The starting design was an antibody Fv directed against an antibiotic biosynthesis monooxygenase from Pseudomonadota, and it sat across a largely helical surface and the adjoining loop and strand. All structures and binding outcomes described here were computed, and none was measured in an assay.

Target sequence: MSKQITVLAIARAKPGMEAELGKRLLAMVEPSRTEEGCISYDMHQSNEDPAVWMAYETWRSDEDLTLHFEKPYLRAFAETAEEVVAEPINIQKFSIKS

Starting design: VH: QVQLQESGPGLVKPSETLSLTCTVSGFFVNLADNHWVRQAPGKGLEWLGVINVIERTYYNTPFTSRLTISVDTSKNQFSLKLSSVTAADTAVYYCARDKGGALEHWGQGTLVTVSS VL: EIVLTQSPDFQSVTPKEKVTITCRASQSVSSNLHWYQQKPDQSPKLLIKHASTLESGIPSRFSGSGSGTDFTLTINSLEAEDAATYYCQQSNSRLRTFGQGTKLEIK

Predicted complex (target, then binder):
């Protein structure tokens, strides 16, 4: 039984790393959108704080989200994230109720 | 520099819960698949389970009713709880970080003895 | 469950010899097979990942080959420091398994 999953992932750049974090996050958009299980994948930057970025993602299933995090480009980002983010990335999962 | 270090009590009484924590540095704990592996004295490596980046867990079949793996992103830690322990659970416990399916980084291991 | 069976369980070896250890999987693991070295009282250390890729910092005398169900770890020109127990591990399933181990001792 597969259920659609919404993901909010929020990252804060280190001082001076705002553009670099954005570059790395934006580089994942097109590859992520080609994944069979990806319904939507949209990268956002905060209007109030340019250091804050948010990915709004919709995935076909929890398993497809797991497969996404196993992709080489996701692994590469994750391995170097500490260079550019100020704190742990906040990844939250939601189920649509409307 | 990625490092993992196990911590917790070295002695646990039978029927109680074995509880261990792995502290990770050089990497965000919630951006990796993180594993527990154990080794009974004189025996081989036994895979216990994994927690992935969306906190889904997969446990070795004999342990599914007794094992809980969890993550605390604020402390950059992940943890092991093994309930209802017996002498058979005496082992060195390792935490390890997955990279592409290989366990690339290991903690130093901690011996847990289950004894009255 | 994917069962990994190593051969031999134990081998007494002479320095400079070529040593071969095998790992057979009960079903195909593609190339998702990794090799570890463990010396007494130490954590396992990754040697070979994905059947044949040498991990950074591992001496070139170590090599791996195979795919599917049959895999081989080779040590060309064994050194005394290679006395250890060697394990294969598969990641084809999210439920990982290890082989039973192969202990090498120096003669």

Residues are numbered sequentially along each chain. Binder residues are marked heavy or light, and all others belong to the target.

Heavy Val53 and Ile54 rested against Phe69, with heavy Ile54 also reaching Leu65 and Thr66 and forming a backbone hydrogen bond to Lys93. Heavy Phe28 and Leu31 covered a patch between Ala78 and Ile89. Salt bridges joined heavy Asp33 to Arg75, heavy Arg56 to Asp62 and Glu63, and light Arg94 to Glu63 and Glu70.

## Trial 1

Heavy Gly101→Leu added a side chain at a CDR-H3 position with no steady target contact. Predicted binding was essentially unchanged, and the starting design remained the parent sequence. The leucine only grazed Arg75, and a new salt bridge from heavy Asp98 to Arg75 brought no evident benefit.

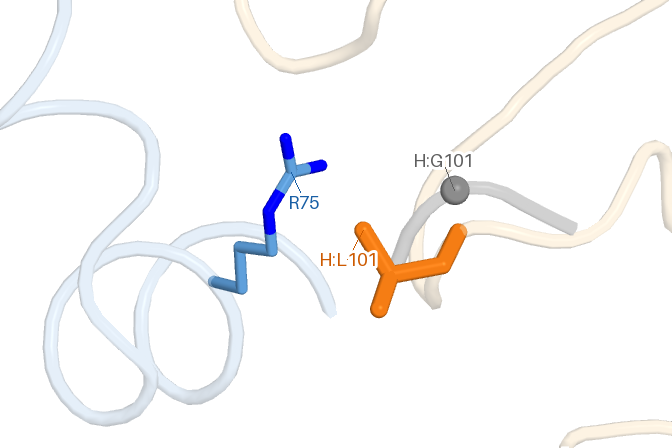
Heavy Gly101→Leu near Arg75, with the old side chain in gray, the new one in orange and the target in blue. The close-ups each come from a single predicted structure, whose polar contacts are dashed; a bond that most other predictions lack is treated as absent in the text.

## Trial 2

Heavy Leu31→Lys altered the CDR-H1 contact with Ala78 and Ile89, while light Arg94→Lys altered the CDR-L3 bridges to Glu63 and Glu70. The variant ranked much lower and could not be placed reliably on the target. A charge in a nonpolar patch or the loss of arginine's broad guanidinium group could have been responsible.

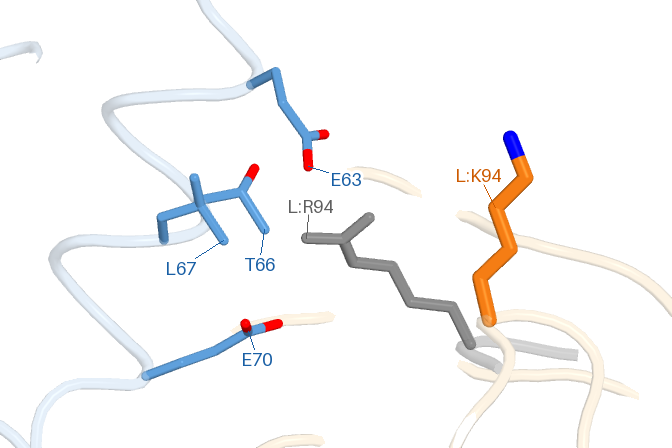
Light Arg94→Lys, superimposed on the parent pose, with Glu63, Leu67 and Glu70.

## Trial 3

Heavy Asp33→Arg replaced the CDR-H1 partner of Arg75, and heavy Ile54→Leu reshaped the CDR-H2 contact with Leu65, Thr66, Phe69 and Lys93. Predicted affinity fell. The arginine hydrogen-bonded to the Phe69 backbone but lay against the like-charged Arg75, and the leucine retained only Leu65 and Phe69. Light Arg96 also came near Arg75, and heavy Asp98 near Glu79. Repulsion probably contributed, although the substitutions were not tested separately.

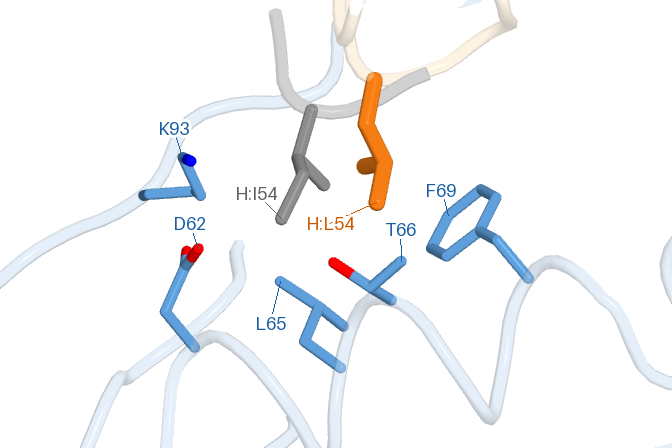
Heavy Ile54→Leu with Leu65, Thr66, Phe69 and Lys93.

## Trial 4

Heavy Phe27→Arg and Phe28→Ser removed adjacent aromatic rings from CDR-H1. The first residue had bonded through its backbone to Glu82, and the second had lain against Glu82, Val85, Glu87 and Pro88. Predicted binding was much weaker, and no dependable pose emerged. Serine was probably too small to replace the ring's packing, though the arginine may also have mattered.

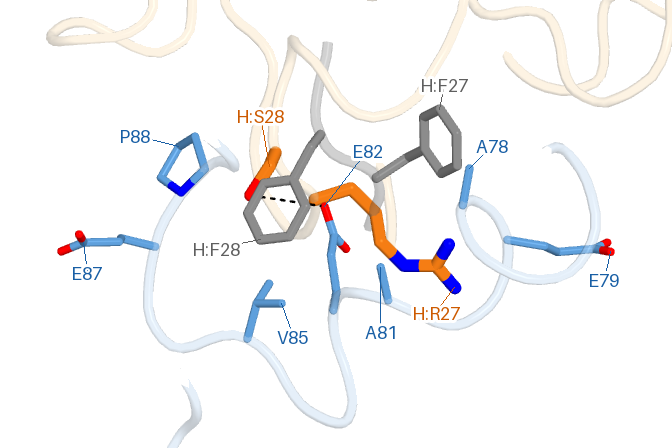
Heavy Phe27→Arg and Phe28→Ser with Glu82, Val85, Glu87 and Pro88.

## Trial 5

Heavy Tyr58→Phe changed a CDR-H2 residue that brushed Glu63, and heavy Glu104→Leu changed a CDR-H3 residue without steady contact. This variant ranked higher and became the parent sequence. The phenylalanine settled against Thr66, and heavy Arg56 gained packing and a hydrogen bond there, while heavy Leu104 stayed off the interface. Losing the hydroxyl may have improved the fit, but removing a negative charge could also have suited this acidic site.

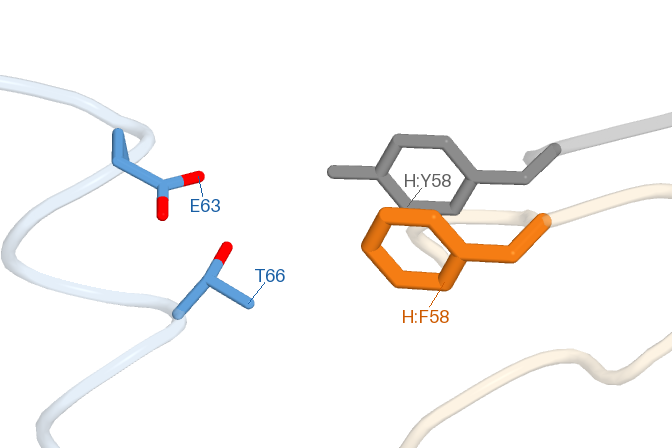
Heavy Tyr58→Phe with Glu63 and Thr66.

## Trial 6

Heavy Ile54→Trp enlarged the residue that lay against Leu65 and Phe69. The variant was predicted to bind far more weakly, and its placement was uncertain. The indole was probably too bulky for the space that isoleucine had occupied.

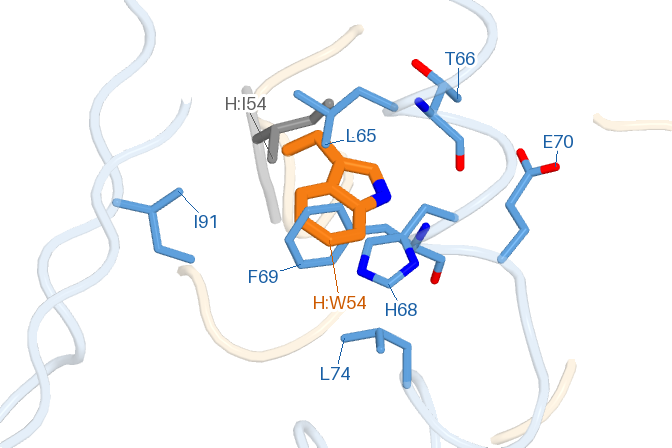
Heavy Ile54→Trp, superimposed on the parent pose, with Leu65, Thr66 and Phe69.

## Trial 7

Heavy Ile54→Val shortened the same side chain beside Leu65 and Phe69, and heavy Phe58→Tyr restored the hydroxyl to the ring touching Thr66. Predicted affinity fell sharply. The valine kept both contacts and formed a backbone hydrogen bond to Lys93, whereas the tyrosine merely skimmed Glu63, and neither it nor heavy Arg56 packed against Thr66. These losses suggested, without establishing, that the tyrosine was the costlier substitution.

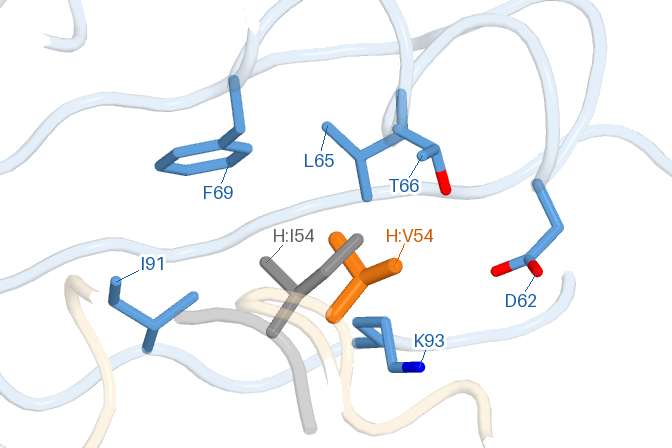
Heavy Ile54→Val with Leu65, Thr66, Phe69 and Lys93.

## Trial 8

Light Arg94→Glu reversed the charge of the residue bridging Glu63 and Glu70. Predicted binding was greatly reduced, with no reliable arrangement of the complex. A carboxylate between two target glutamates would be expected to turn attraction into repulsion.

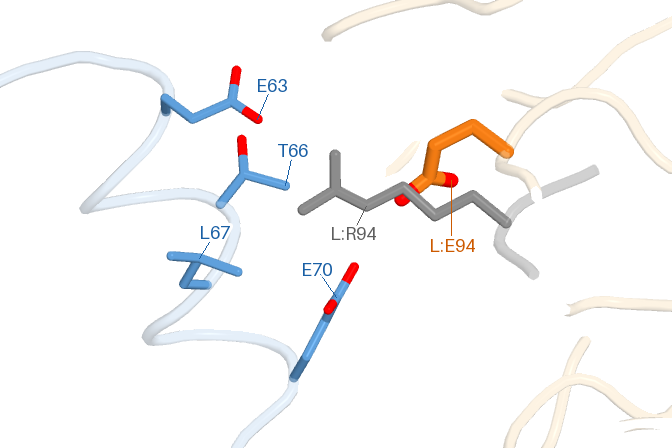
Light Arg94→Glu with Glu63, Thr66, Leu67 and Glu70.

## Trial 9

Heavy Asn52→Asp changed a CDR-H2 residue in slight contact with Thr66, and heavy Lys99→His changed a CDR-H3 residue lying against Glu79. The pair ranked far below the parent sequence and gave no trustworthy pose. Both substitutions made the binder more negative, which plausibly disfavored an acidic surface, but their separate effects were unresolved.

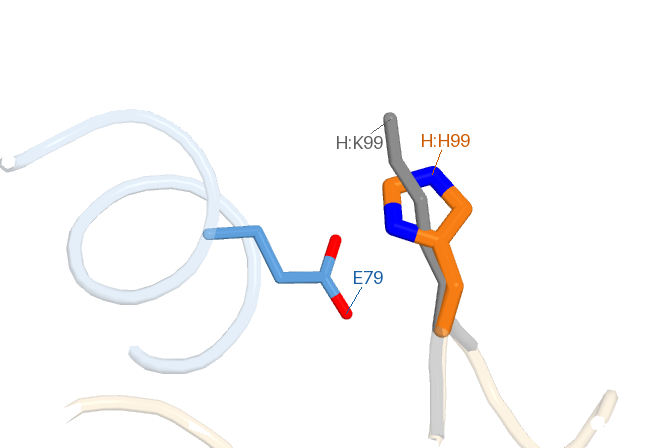
Heavy Lys99→His, superimposed on the parent pose, with Glu79.

## Trial 10

Heavy Ile54→Val, at the contact with Leu65 and Phe69, was this time combined with heavy Gly100→Ser, at a CDR-H3 position that just reached Glu79. Predicted binding was stronger, and both substitutions entered the parent sequence. The valine again kept its packing and added the backbone bond to Lys93, while the serine lightly touched Arg75 and Glu79. Either could have supplied the gain. Valine was evidently acceptable here, which further implicated the tyrosine in trial 7.

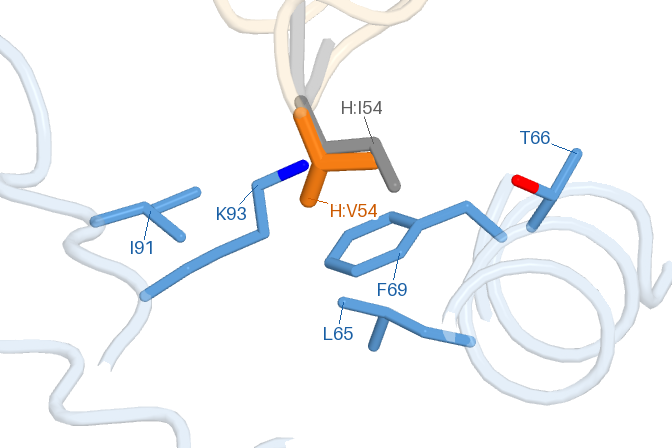
Heavy Ile54→Val with Leu65, Phe69, Ile91 and Lys93.

## Trial 11

Heavy Leu31→Glu placed an acid at the contact with Ala78 and Ile89. A large fall in predicted affinity followed. The glutamate left Ile89, lay along Ala78, Ala81 and Glu82, and hydrogen-bonded to the Glu82 backbone. Heavy Phe28 gained Ala86 and heavy Val54 gained Ile91, but heavy Thr73 in the framework lost Pro88. The new contacts apparently could not offset a negative charge in a nonpolar patch bordered by acids.

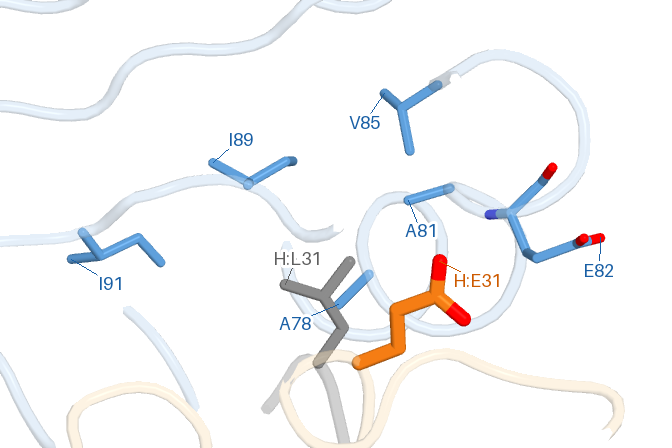
Heavy Leu31→Glu with Ala78, Ala81, Glu82 and Ile89.

## Trial 12

Heavy Arg97→Asn replaced a CDR-H3 residue in marginal contact with Glu79. The variant ranked lower. The asparagine made no lasting contact with the target, and so small a change at the interface did not readily explain the result.

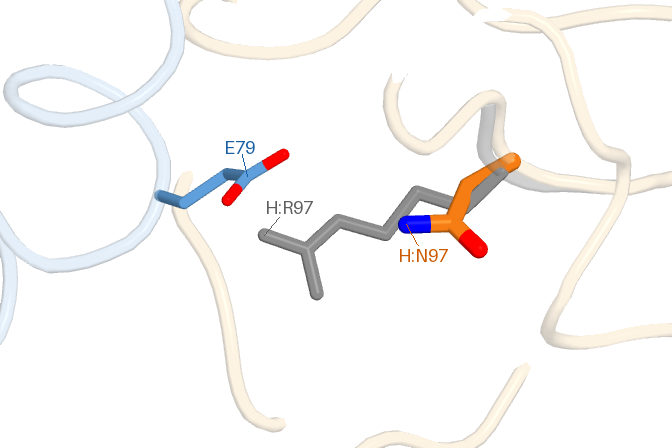
Heavy Arg97→Asn with Glu79.

## Trial 13

Heavy Val53→Met lengthened a CDR-H2 side chain that rested on Phe69. Predicted affinity rose substantially, and the variant became the parent sequence. Methionine kept Phe69 and also reached Ala78. Its flexible, unbranched chain probably filled nonpolar space between them that valine could not span.

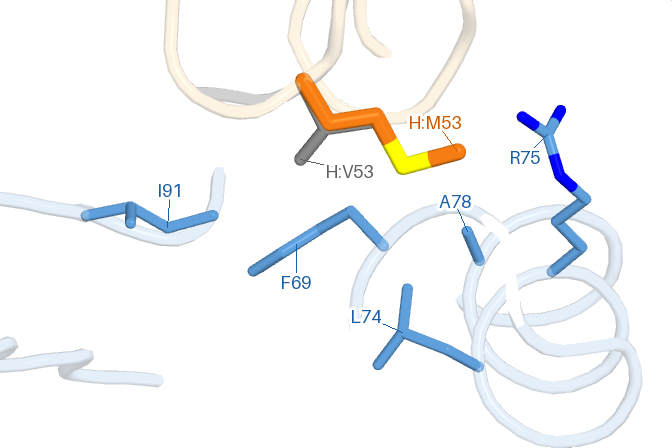
Heavy Val53→Met with Phe69, Leu74, Arg75 and Ala78.

## Trial 14

Heavy Leu31→Trp enlarged the residue against Ala78 and Ile89, and heavy Ser100→Tyr enlarged one that grazed Glu79. The variant was predicted to bind much more weakly. The tryptophan nevertheless added Phe69, Phe77 and Ile91, the tyrosine lay against Arg75, and heavy Lys99 formed a salt bridge with Glu79, although heavy Thr73 lost Pro88. The contacts offered little explanation, but the larger rings may have strained the fit.

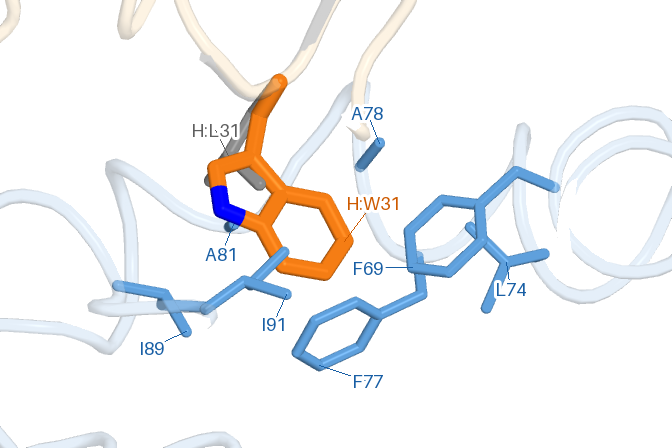
Heavy Leu31→Trp with Phe69, Phe77, Ala78, Ile89 and Ile91.

## Trial 15

Heavy Asn30→Met replaced a CDR-H1 residue hydrogen-bonded to the Ile89 backbone, and heavy Arg97→His replaced one just touching Glu79. Predicted binding was about the same, so the parent sequence was retained. The methionine lay across Pro88, Ile89 and Ile91, and the histidine had no steady contact. Heavy Phe28 gained a backbone bond to Glu82, and heavy Leu31 reached Ala81. Added packing may have balanced the loss of the asparagine's bond and the arginine.

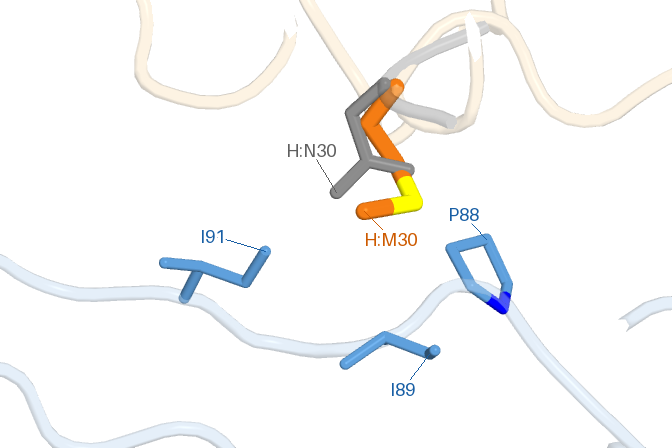
Heavy Asn30→Met with Pro88, Ile89 and Ile91.

## Trial 16

Heavy Val54→Trp changed the residue that contacted Leu65 and Phe69 and bonded through its backbone to Lys93. The variant ranked much lower. The tryptophan touched all three, reached Ile5 and Val7 and hydrogen-bonded to Asp62, while heavy Met53 added Leu74 and Arg75. The backbone bond to Lys93 was lost, however. As in trial 6, the indole was probably too large, despite its wider reach.

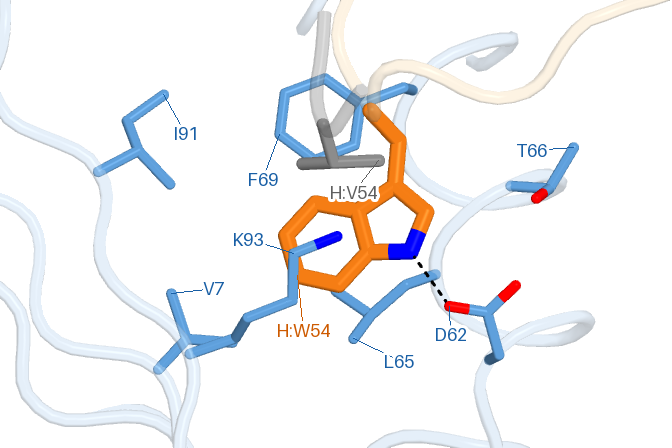
Heavy Val54→Trp with Val7, Asp62, Leu65, Phe69 and Lys93.

## Final design and target preferences

The best design came from trial 13 and ranked far above the start. It carried heavy Val53→Met, Ile54→Val, Tyr58→Phe, Gly100→Ser and Glu104→Leu, and its interface was predicted with confidence.

Final design: VH: QVQLQESGPGLVKPSETLSLTCTVSGFFVNLADNHWVRQAPGKGLEWLGVINMVERTFYNTPFTSRLTISVDTSKNQFSLKLSSVTAADTAVYYCARDKSGALLHWGQGTLVTVSS VL: EIVLTQSPDFQSVTPKEKVTITCRASQSVSSNLHWYQQKPDQSPKLLIKHASTLESGIPSRFSGSGSGTDFTLTINSLEAEDAATYYCQQSNSRLRTFGQGTKLEIK

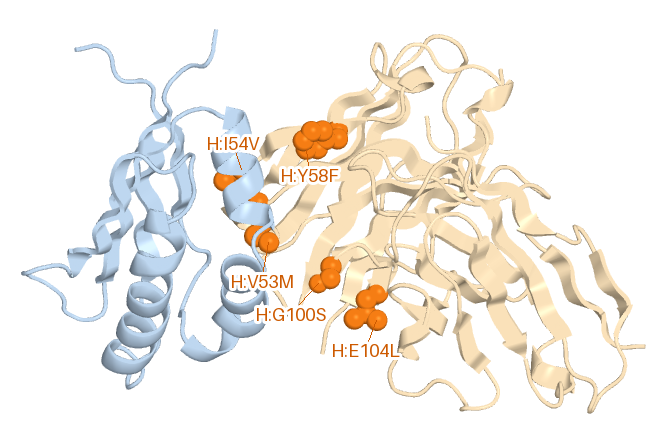
The final complex, with the target in pale blue, the binder in pale orange and the side chains that differ from the start as orange spheres.

The predictions favored closely fitted nonpolar side chains over Leu65, Phe69, Ala78 and Ile89: leucine at heavy 31, a compact β-branched residue at heavy 54, and methionine at heavy 53, the only gain traced to a single substitution. Paired substitutions also suggested keeping phenylalanine at heavy 28 and 58. Around this center, the predictions favored complementary charge, most clearly light Arg94 against Glu63 and Glu70. Heavy Asp33 against Arg75 and heavy Arg97 and Lys99 near Glu79 fitted the same pattern, as did heavy Arg56 against Asp62 and Glu63, although it was never varied.

The predictions argued against glutamate at heavy 31 or light 94 and tryptophan at heavy 54, and less directly against lysine or tryptophan at heavy 31 and arginine facing Arg75. Suitable size and charge appeared to matter more for predicted binding than additional contacts.